The target is a KTSC domain-containing protein from Pseudomonadota.

Target sequence: MTVNIAMEAVNSSQIHSIGHDAATNTLAIRFKQRGEPAALYHYQNVTADDFAAFKGAESIGSHFGRCFKADTERFPFQRINEEKTEE

Starting nanobody, numbered sequentially along the chain rather than by an antibody scheme: QVQLVESGGGLVQAGGSLRLSCAASGFTDPILSMHWYRQAPGKEREWVAAILVDVGYTHYADSVKGRFTISRDNAKNTVYLQMNSLKPEDTAVYYCNVVTEKGPYENDHYWGQGTQVTVSA

Folding the sequences together gives this model.
């Protein structure tokens, strides 16, 4: 069961939007594919302080990449299966 | 059986190119991301590049940005590292790393045995 996290659009070539849930220390990232919003991923162990630093970074994509590379074991993650909507 | 088979390493002159391959097979859990790391003698292992396989998100270490390209062949479950404009500083054993989804927020990490890249001046 996954938590719903409010998302905030960002200016990035590869990331569409980000969000955070402080109660569960969960970072949400919606990536872009071909310039369009695509899959949603959740990362655990991301504190509010971590998110604030991420959100304040000069380049969100670069900051995410540095954090992602720094310790993929520190930030367990999963792809979120979203219910299909009528389109 | 899970297998990661790295290939493409070798000796090359500075300014040259190599393409590394990492073929993944036998995985029963979904693969989330694939990475390249490298380790030069006497140095700590250094992350080089990553690809998030579903969406194609890529990111590179600053030291290789613009020279190296990570890519994936969906049909073969193979990741590549195209290395251009090679420098002696790129000399290292290059390792493939695969990250899978074992469960909710539970990941397994798999490592290849490495392939040697040597760049001579």
């Amino acid at each position: 069961m996954t938590v719903n996290i409010a998302m905030e659009a960002v200016n990035s070539s590869q990331i569409h939007s980000i969000g955070h849930d402080a109660a569960t220390n969960t970072l949400a990232i919606r990536f872009k594919q071909r310039g369009e919003p695509a899959a949603l991923y959740h990362y655990q162990n991301v504190t509010a302080d971590d998110f604030a630093a991420f959100k304040g970074a000069e380049s969100i994509g670069s900051h995410f990449g540095r954090c992602f590379k720094a310790d993929t074991e520190r930030f367990p993650f999963q792809r979120i299966n979203e219910e299909k909507t009528e389109e | 059986q899970v297998q990661l088979v790295e290939s493409g390493g070798g000796l090359v002159q500075a300014g040259g190119s190599l393409r590394l391959s990492c073929a993944a097979s036998g995985f029963t859990d979904p693969i989330l991301s694939m990475h390249w790391y490298r380790q030069a003698p006497g140095k700590e292992r250094e992350w080089v590049a990553a690809i998030l396989v579903d969406v194609g998100y890529t990111h590179y270490a600053d030291s290789v940005k613009g020279r190296f390209t990570i890519s994936r062949d969906n049909a073969k479950n193979t990741v590549y590292l195209q290395m251009n404009s090679l420098k002696p500083e790129d000399t290292a054993v290059y390792y493939c790393n695969v990250v899978t989804e074992k469960g909710p927020y539970e990941n397994d990490h798999y490592w290849g045995q490495g392939t040697q890249v040597t760049v001579s001046a």

All structures and binding outcomes here are computed predictions, and none comes from an experiment.

## Round 1: S33A and D54N

Binder S33, in CDR1, only grazes target F77. D54, in CDR2, lies against target R79 in a salt bridge and hydrogen-bonds through its backbone to target Q33. For the S33A/D54N mutant, predicted target binding is greatly diminished, and the starting design remains the parent. No reliable pose emerges. Neutralizing the partner of R79 is a plausible cause, although the lost serine hydroxyl may also matter.

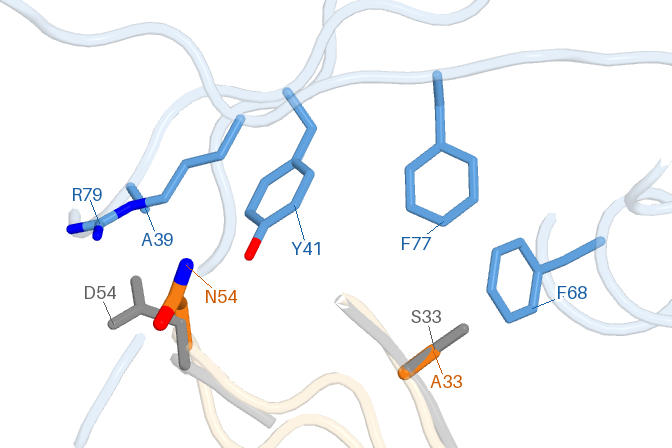
D54N and S33A laid onto the parent's pose, with old side chains gray, new ones orange, and target residues, including Y41, F77 and R79, blue. Here and below, any dashes link polar atoms that lie close in one sampled model; some don't hold up in repeat predictions, and the text doesn't count them.

## Round 2: L52F, D54N and N107K

Binder L52 rests on target F31 and Y41, D54 pairs with target R79, and N107 touches target F77 and hydrogen-bonds to its backbone. These substitutions make a far worse predicted binder, with no dependable placement on the target. The acid is gone again, but a bulky ring at 52 or a positive charge at 107 could also be responsible.

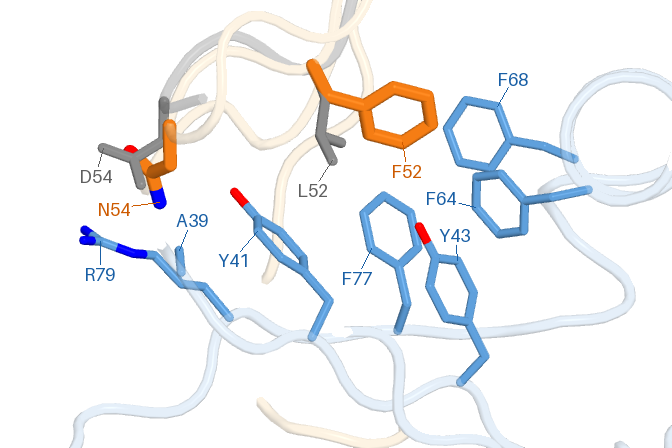
L52F and D54N overlaid on the parent's pose, near target Y41, F64 and R79.

## Round 3: S33W, L52I and D54Y

The binder's S33 sits at the edge of target F77, L52 covers target F31 and Y41, and D54 faces target R79. In this variant, modelled affinity decreases sharply relative to the parent. The binding mode is too uncertain to read, but large aromatics in place of short polar residues may crowd the interface, and tyrosine cannot keep the salt bridge.

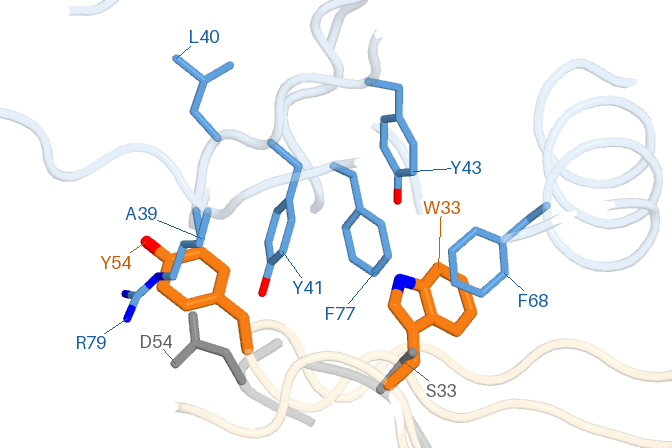
S33W and D54Y superimposed on the parent's pose, with target Y41, F68, F77 and R79.

## Round 4: H59V and E101Q

Binder H59 lies against the target helix at S62 and G65, while E101 in CDR3 hardly reaches target Q78 and R79. Under H59V and E101Q, predicted affinity goes up, and both pass into the new parent.

V59 keeps the G65 contact, and Q101 now rests on Q78 and hydrogen-bonds to the R79 backbone. Binder D54 loses its packing on R79 but keeps the salt bridge, and binder Y105 loses a backbone hydrogen bond to Q78. An amide can donate a hydrogen bond where a carboxylate cannot, which may suit this strand, though the valine could equally contribute.

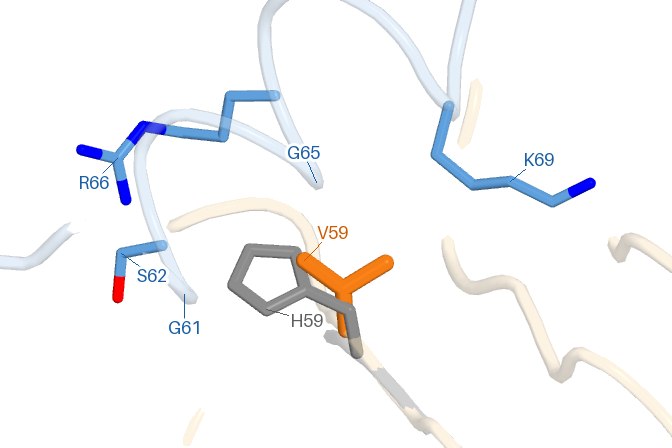
H59V beside target S62, G65 and K69.

## Round 5: L32V and Y105N

Binder L32 touches target F77. Y105 spreads across target H42, Q44, P76, F77 and Q78, with a hydrogen bond to H42. For this mutant, computed target binding is diminished, so the parent stands.

V32 still reaches F77, and N105 contacts and hydrogen-bonds to Q44 and Q78, but it leaves the rest of the patch uncovered. New packing by binder W47, A50 and Y57 does not compensate. The patch probably prefers a broad ring, although shortening residue 32 may cost something too.

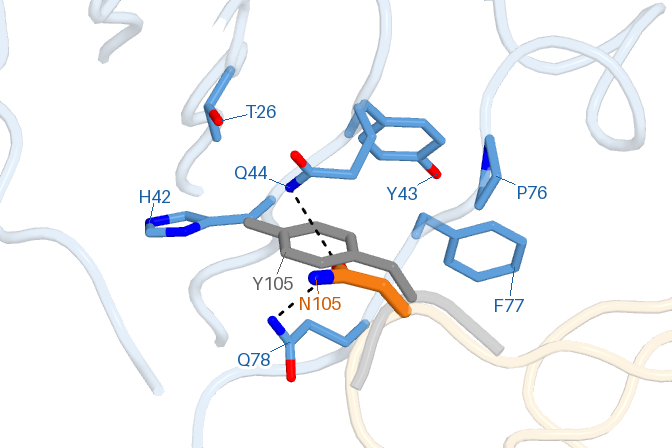
Y105N among target H42, Q44, P76, F77 and Q78.

## Round 6: S33I, L52M and D54S

In this parent, binder S33 hydrogen-bonds to target K69, and L52 sits on target F31 and Y41. D54 engages target Y41 as well as Q33 and R79. The combination is expected to be a much worse binder, and it has no trustworthy pose. Isoleucine cannot replace the serine's hydrogen bond, and serine cannot replace the aspartate's charge, so lost polar pairing is a likely explanation.

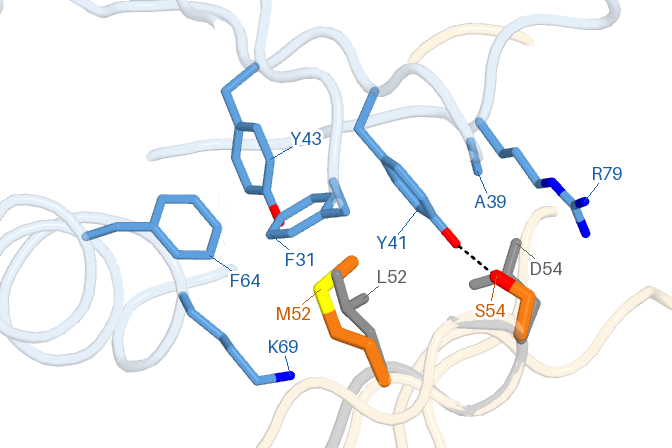
L52M and D54S with target F31, Y41, K69 and R79.

## Round 7: L32I, L52M and D54E

Binder L32 and L52 cover the target's aromatics, F77 for the first and F31 and Y41 for the second, while D54 links to target Q33, Y41 and R79. In this variant, predicted affinity increases relative to the parent, and all three substitutions are carried forward.

I32 adds a contact with Y41, and M52 extends to target K69. E54 keeps the hydrogen bonds and salt bridge, now lying along R79 instead of Y41. Nearby contacts shift, with binder Y105 trading its hydrogen bond to target H42 for a backbone pairing with F77. The gain may come from fuller hydrophobic coverage with the charge preserved.

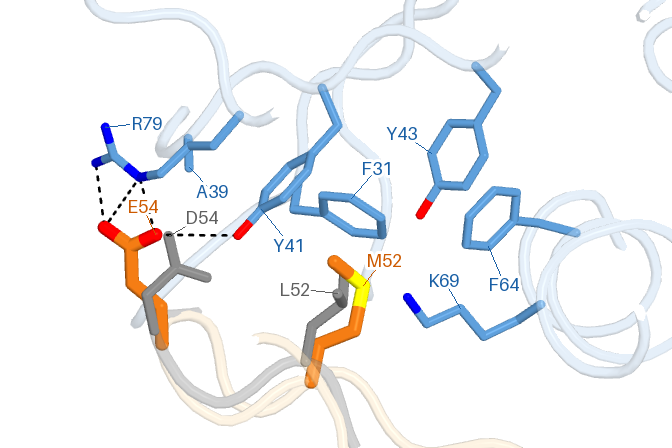
D54E and L52M with target F31, Y41, K69 and R79.

## Round 8: E54G and Q101I

Both binder residues hold target R79, E54 by its charged group and Q101 by its backbone. E54 also hydrogen-bonds to target Y41 and Q33. Under E54G and Q101I, modelled affinity goes down steeply, and no convincing complex forms. Neither replacement has a polar side chain, so the grip on R79 is presumably lost from both sides.

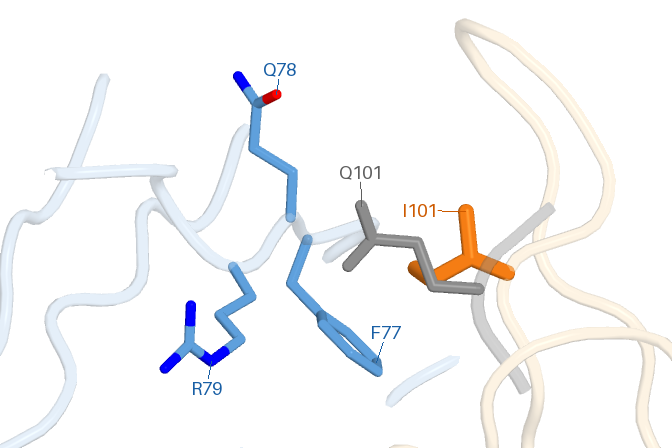
Q101I laid onto the parent's pose, beside target F77, Q78 and R79.

## Round 9: G56S, Y57F and Y105G

Binder G56 brushes target Q14. Y57 nestles among target Q14, F31, G61, F64 and G65, hydrogen-bonding to the glycines' backbones, and Y105 covers the target patch around H42 and Q78. For the triple mutant, predicted target binding is diminished, and the parent is kept.

S56 hydrogen-bonds to target K32 and Q33 as binder E54 releases Q33. F57 loses the hydroxyl's bonds but gains target I15. G105 retains only its backbone pairing with target F77. Removing that ring is the likeliest cost, consistent with round 5, though neither round isolates it.

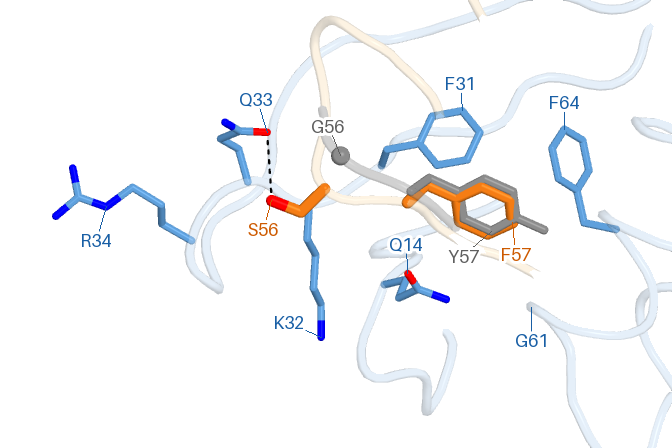
Y57F and G56S near target Q14, F31, K32, Q33 and F64.

## Round 10: S33G, V55W and V59N

Binder S33 hydrogen-bonds to target K69, V55 leans on target F31, and V59 sits over target G65. Together the substitutions give a far worse binder in the prediction. Without a settled pose, the cause stays open: tryptophan may be too large, glycine drops the hydroxyl, and asparagine puts a polar group at a nonpolar contact.

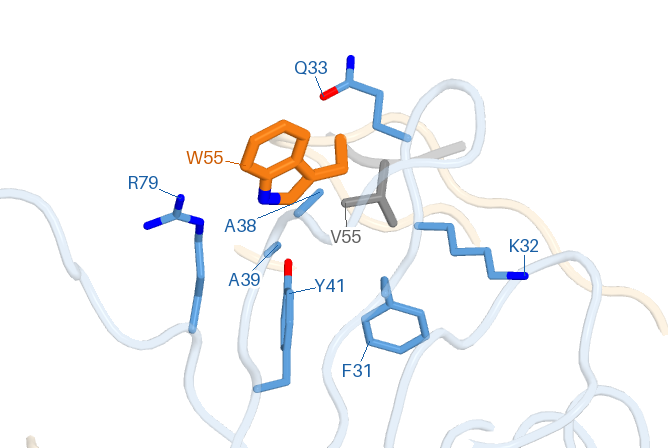
V55W beside target F31, Q33, A39 and Y41.

## Round 11: S33H, Y57P and Y105G

This round replaces the binder serine that holds target K69, the ring at 57 that meets target F31 and F64, and the ring at 105 over target H42 and Q78. The variant's computed affinity falls far below the parent's, and its position on the target is unresolved. Losing both rings probably removes much of the buried surface, and proline may also distort CDR2.

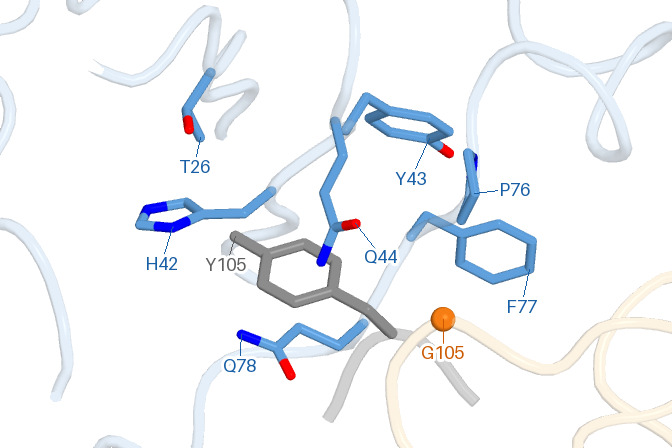
Y105G opposite target H42, Q44, P76, F77 and Q78.

## Round 12: E54D and Y105F

Binder E54 forms the salt bridge with target R79, while Y105 covers its patch and hydrogen-bonds to target Q78. Under E54D and Y105F, predicted affinity holds about steady, and neither is adopted.

D54 keeps the salt bridge and hydrogen bonds, shifting its packing to target Y41. F105 covers the same residues as tyrosine without the bond to Q78. This suggests that the charge at 54 and the ring at 105 matter more than the acid's length or the hydroxyl.

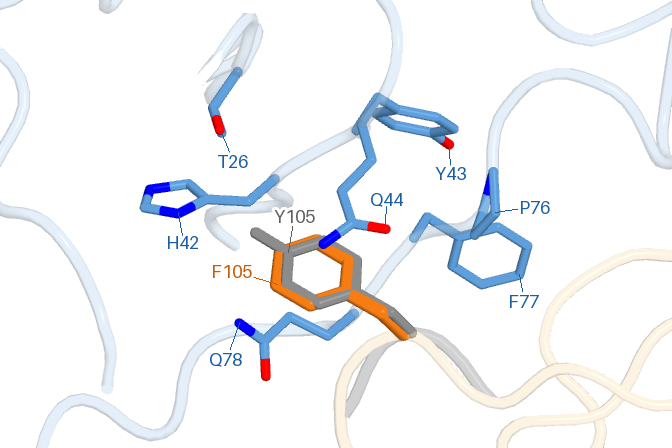
Y105F against target H42, Q44, P76, F77 and Q78.

## Round 13: G56H and V99T

Binder G56 makes only glancing contact with target Q14, and V99 rests on target F77. For the G56H/V99T mutant, modelled target binding is enhanced, and it becomes the parent.

H56 lies against target Q33 and takes over the backbone hydrogen bond that binder E54 made there. T99 touches F77 as valine did, while binder H109 loses a hydrogen bond to target T72. The added Q33 contact might help, as might a more polar residue of similar shape at 99, but the contacts do not settle which.

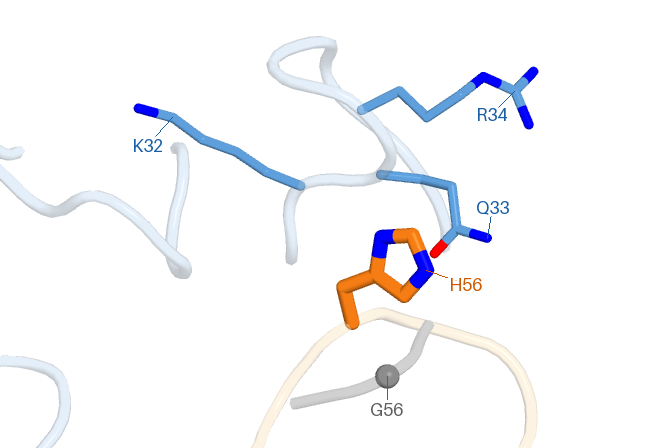
G56H beside target K32, Q33 and R34.

## Round 14: H56Q and Y57S

Binder H56 engages target Q33, and Y57 fills the space among target Q14, F31, G61 and F64. H56Q with Y57S makes a much worse predicted binder, one that cannot be placed with confidence. Since position 56 has already managed with no side chain at all, suspicion falls mainly on the gap left by the ring at 57.

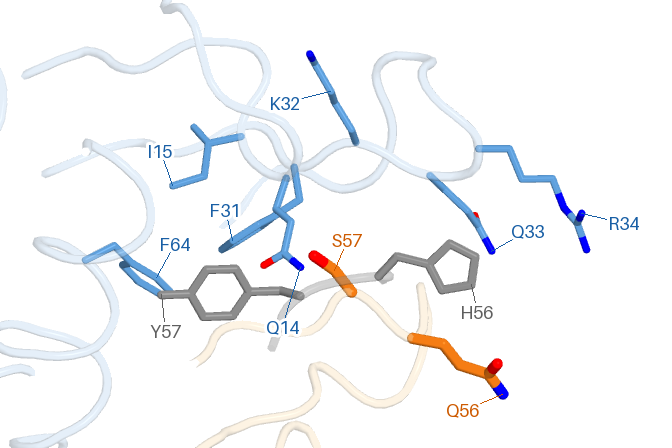
Y57S and H56Q with target Q14, F31, Q33 and F64.

## Round 15: H35L, H56G and Y57F

Binder H35 contacts target K69, H56 contacts target Q33, and Y57 hydrogen-bonds to the target backbone at G61 and G65. In this variant, expected affinity increases relative to the parent, and all three substitutions are kept.

L35 stays against K69, possibly suiting the lysine's aliphatic stem better than histidine does. Position 56 returns to glycine, and binder E54 recovers its backbone bond to Q33. F57 gives up the hydroxyl's bonds and picks up target I15, so the ring alone appears sufficient. That also points toward Y105G or G56S as the trouble in round 9.

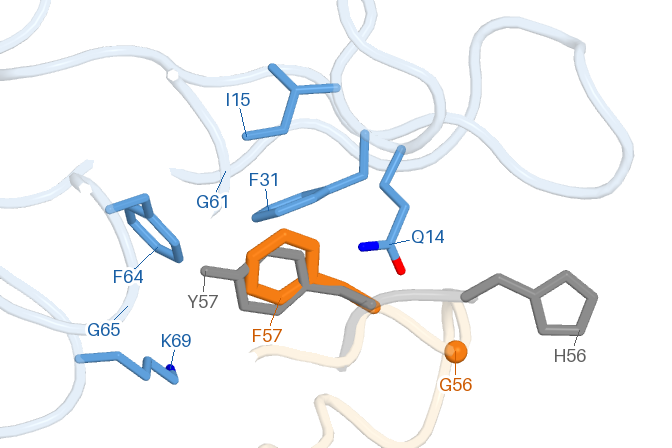
Y57F and H56G near target Q14, I15, F31, G61 and F64.

## Round 16: S33R and L35P

Both binder residues meet target K69, S33 through a hydrogen bond and L35 through packing. Under S33R and L35P, predicted affinity goes down sharply, and the parent is unchanged.

R33 lies on target T72 and F77 instead, and P35 has no lasting contact. Binder framework residues Y37 and W47 let go of target A70, and W47 trades target R66 for K69. Arginine near a lysine is probably unfavorable, and proline may disturb the strand that supports this face of the nanobody.

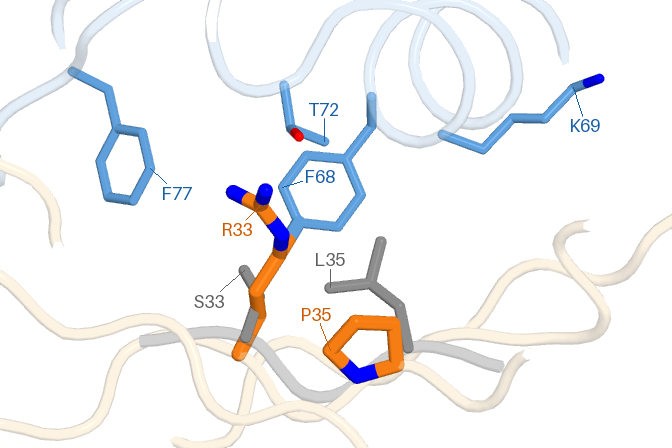
S33R and L35P with target F68, K69, T72 and F77.

## Round 17: E54D and G103A

Binder E54 holds target Q33, Y41 and R79, whereas G103 has no persistent partner on the target. For this mutant, computed target binding is roughly preserved, and the parent stays.

D54 keeps the salt bridge and hydrogen bonds, and A103 still makes no regular contact. Binder V55 and P104 gain contacts with target A39 and Q78, respectively, without evident benefit. As in round 12, either acid seems to serve.

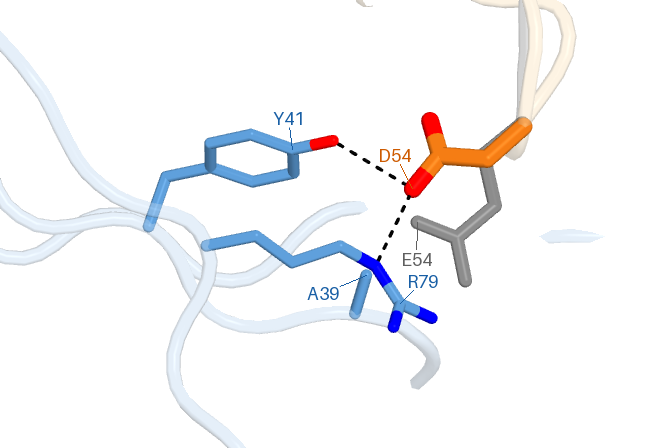
E54D beside target A39, Y41 and R79.

## Round 18: L35Y and G56L

Binder L35 lies along target K69, and G56 just skims target Q14. L35Y with G56L gives a worse predicted binder, and neither is retained.

Y35 hydrogen-bonds to the K69 backbone and reaches target T72, while binder A50 and F57 also close on K69. However, F57 leaves target G61, and L56 takes the backbone bond to target Q33 from binder E54. The extra bulk may unseat CDR2 a little, but the contacts do not clearly explain the loss.

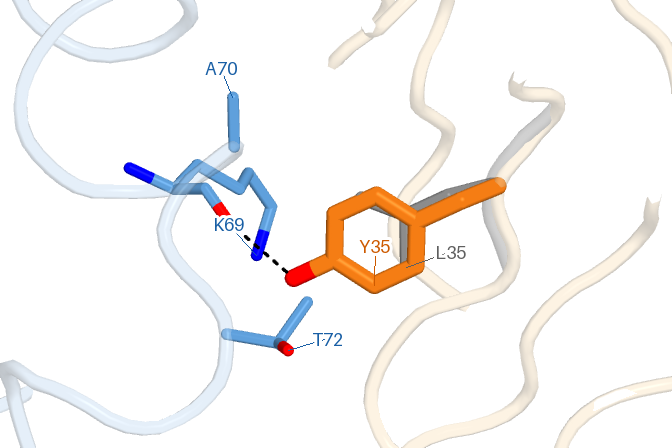
L35Y near target K69, A70 and T72.

## The final design and what the target wants

The best design is the parent from round 15, which is predicted to bind far better than the start. It carries L32I, H35L, L52M, D54E, Y57F, H59V, V99T and E101Q.

Final sequence: QVQLVESGGGLVQAGGSLRLSCAASGFTDPIISMLWYRQAPGKEREWVAAIMVEVGFTVYADSVKGRFTISRDNAKNTVYLQMNSLKPEDTAVYYCNVTTQKGPYENDHYWGQGTQVTVSA

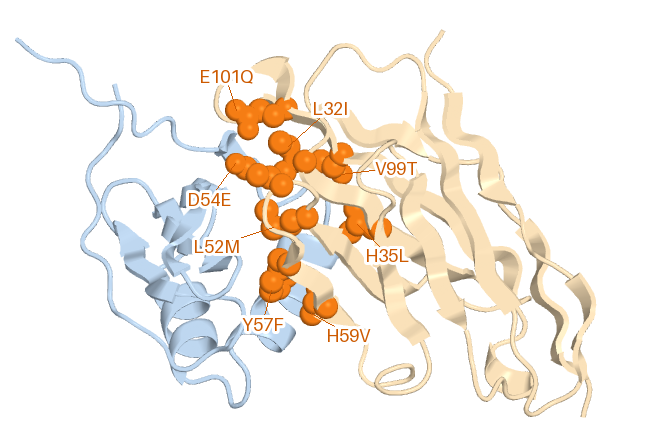
The whole final complex, with the target pale blue, the binder pale orange, and side chains that differ from the start as orange spheres.

Because the substitutions always come in groups, preferences at single positions are inferences. The predictions favor an acid at binder position 54, either glutamate or aspartate, facing target R79 and Y41. They favor an aromatic ring at 57 against target F31 and F64, and another at 105 across target H42, Q44 and P76 to Q78. Tyrosine or phenylalanine can serve at either site.

Around these anchors, the favored binder has medium-sized hydrophobic residues at 32, 35 and 52, covering target F77, Y41, F31 and K69. It has compact side chains at 55, 59 and 99, a serine at 33 for target K69, and a glutamine at 101 for the backbone of target R79.

The predictions argue against removing the charge at 54, replacing either ring with a small residue, or introducing proline at 35 or 57. They also favor leaving binder S33 alone, since every variant that changes it fares far worse, although always alongside other substitutions.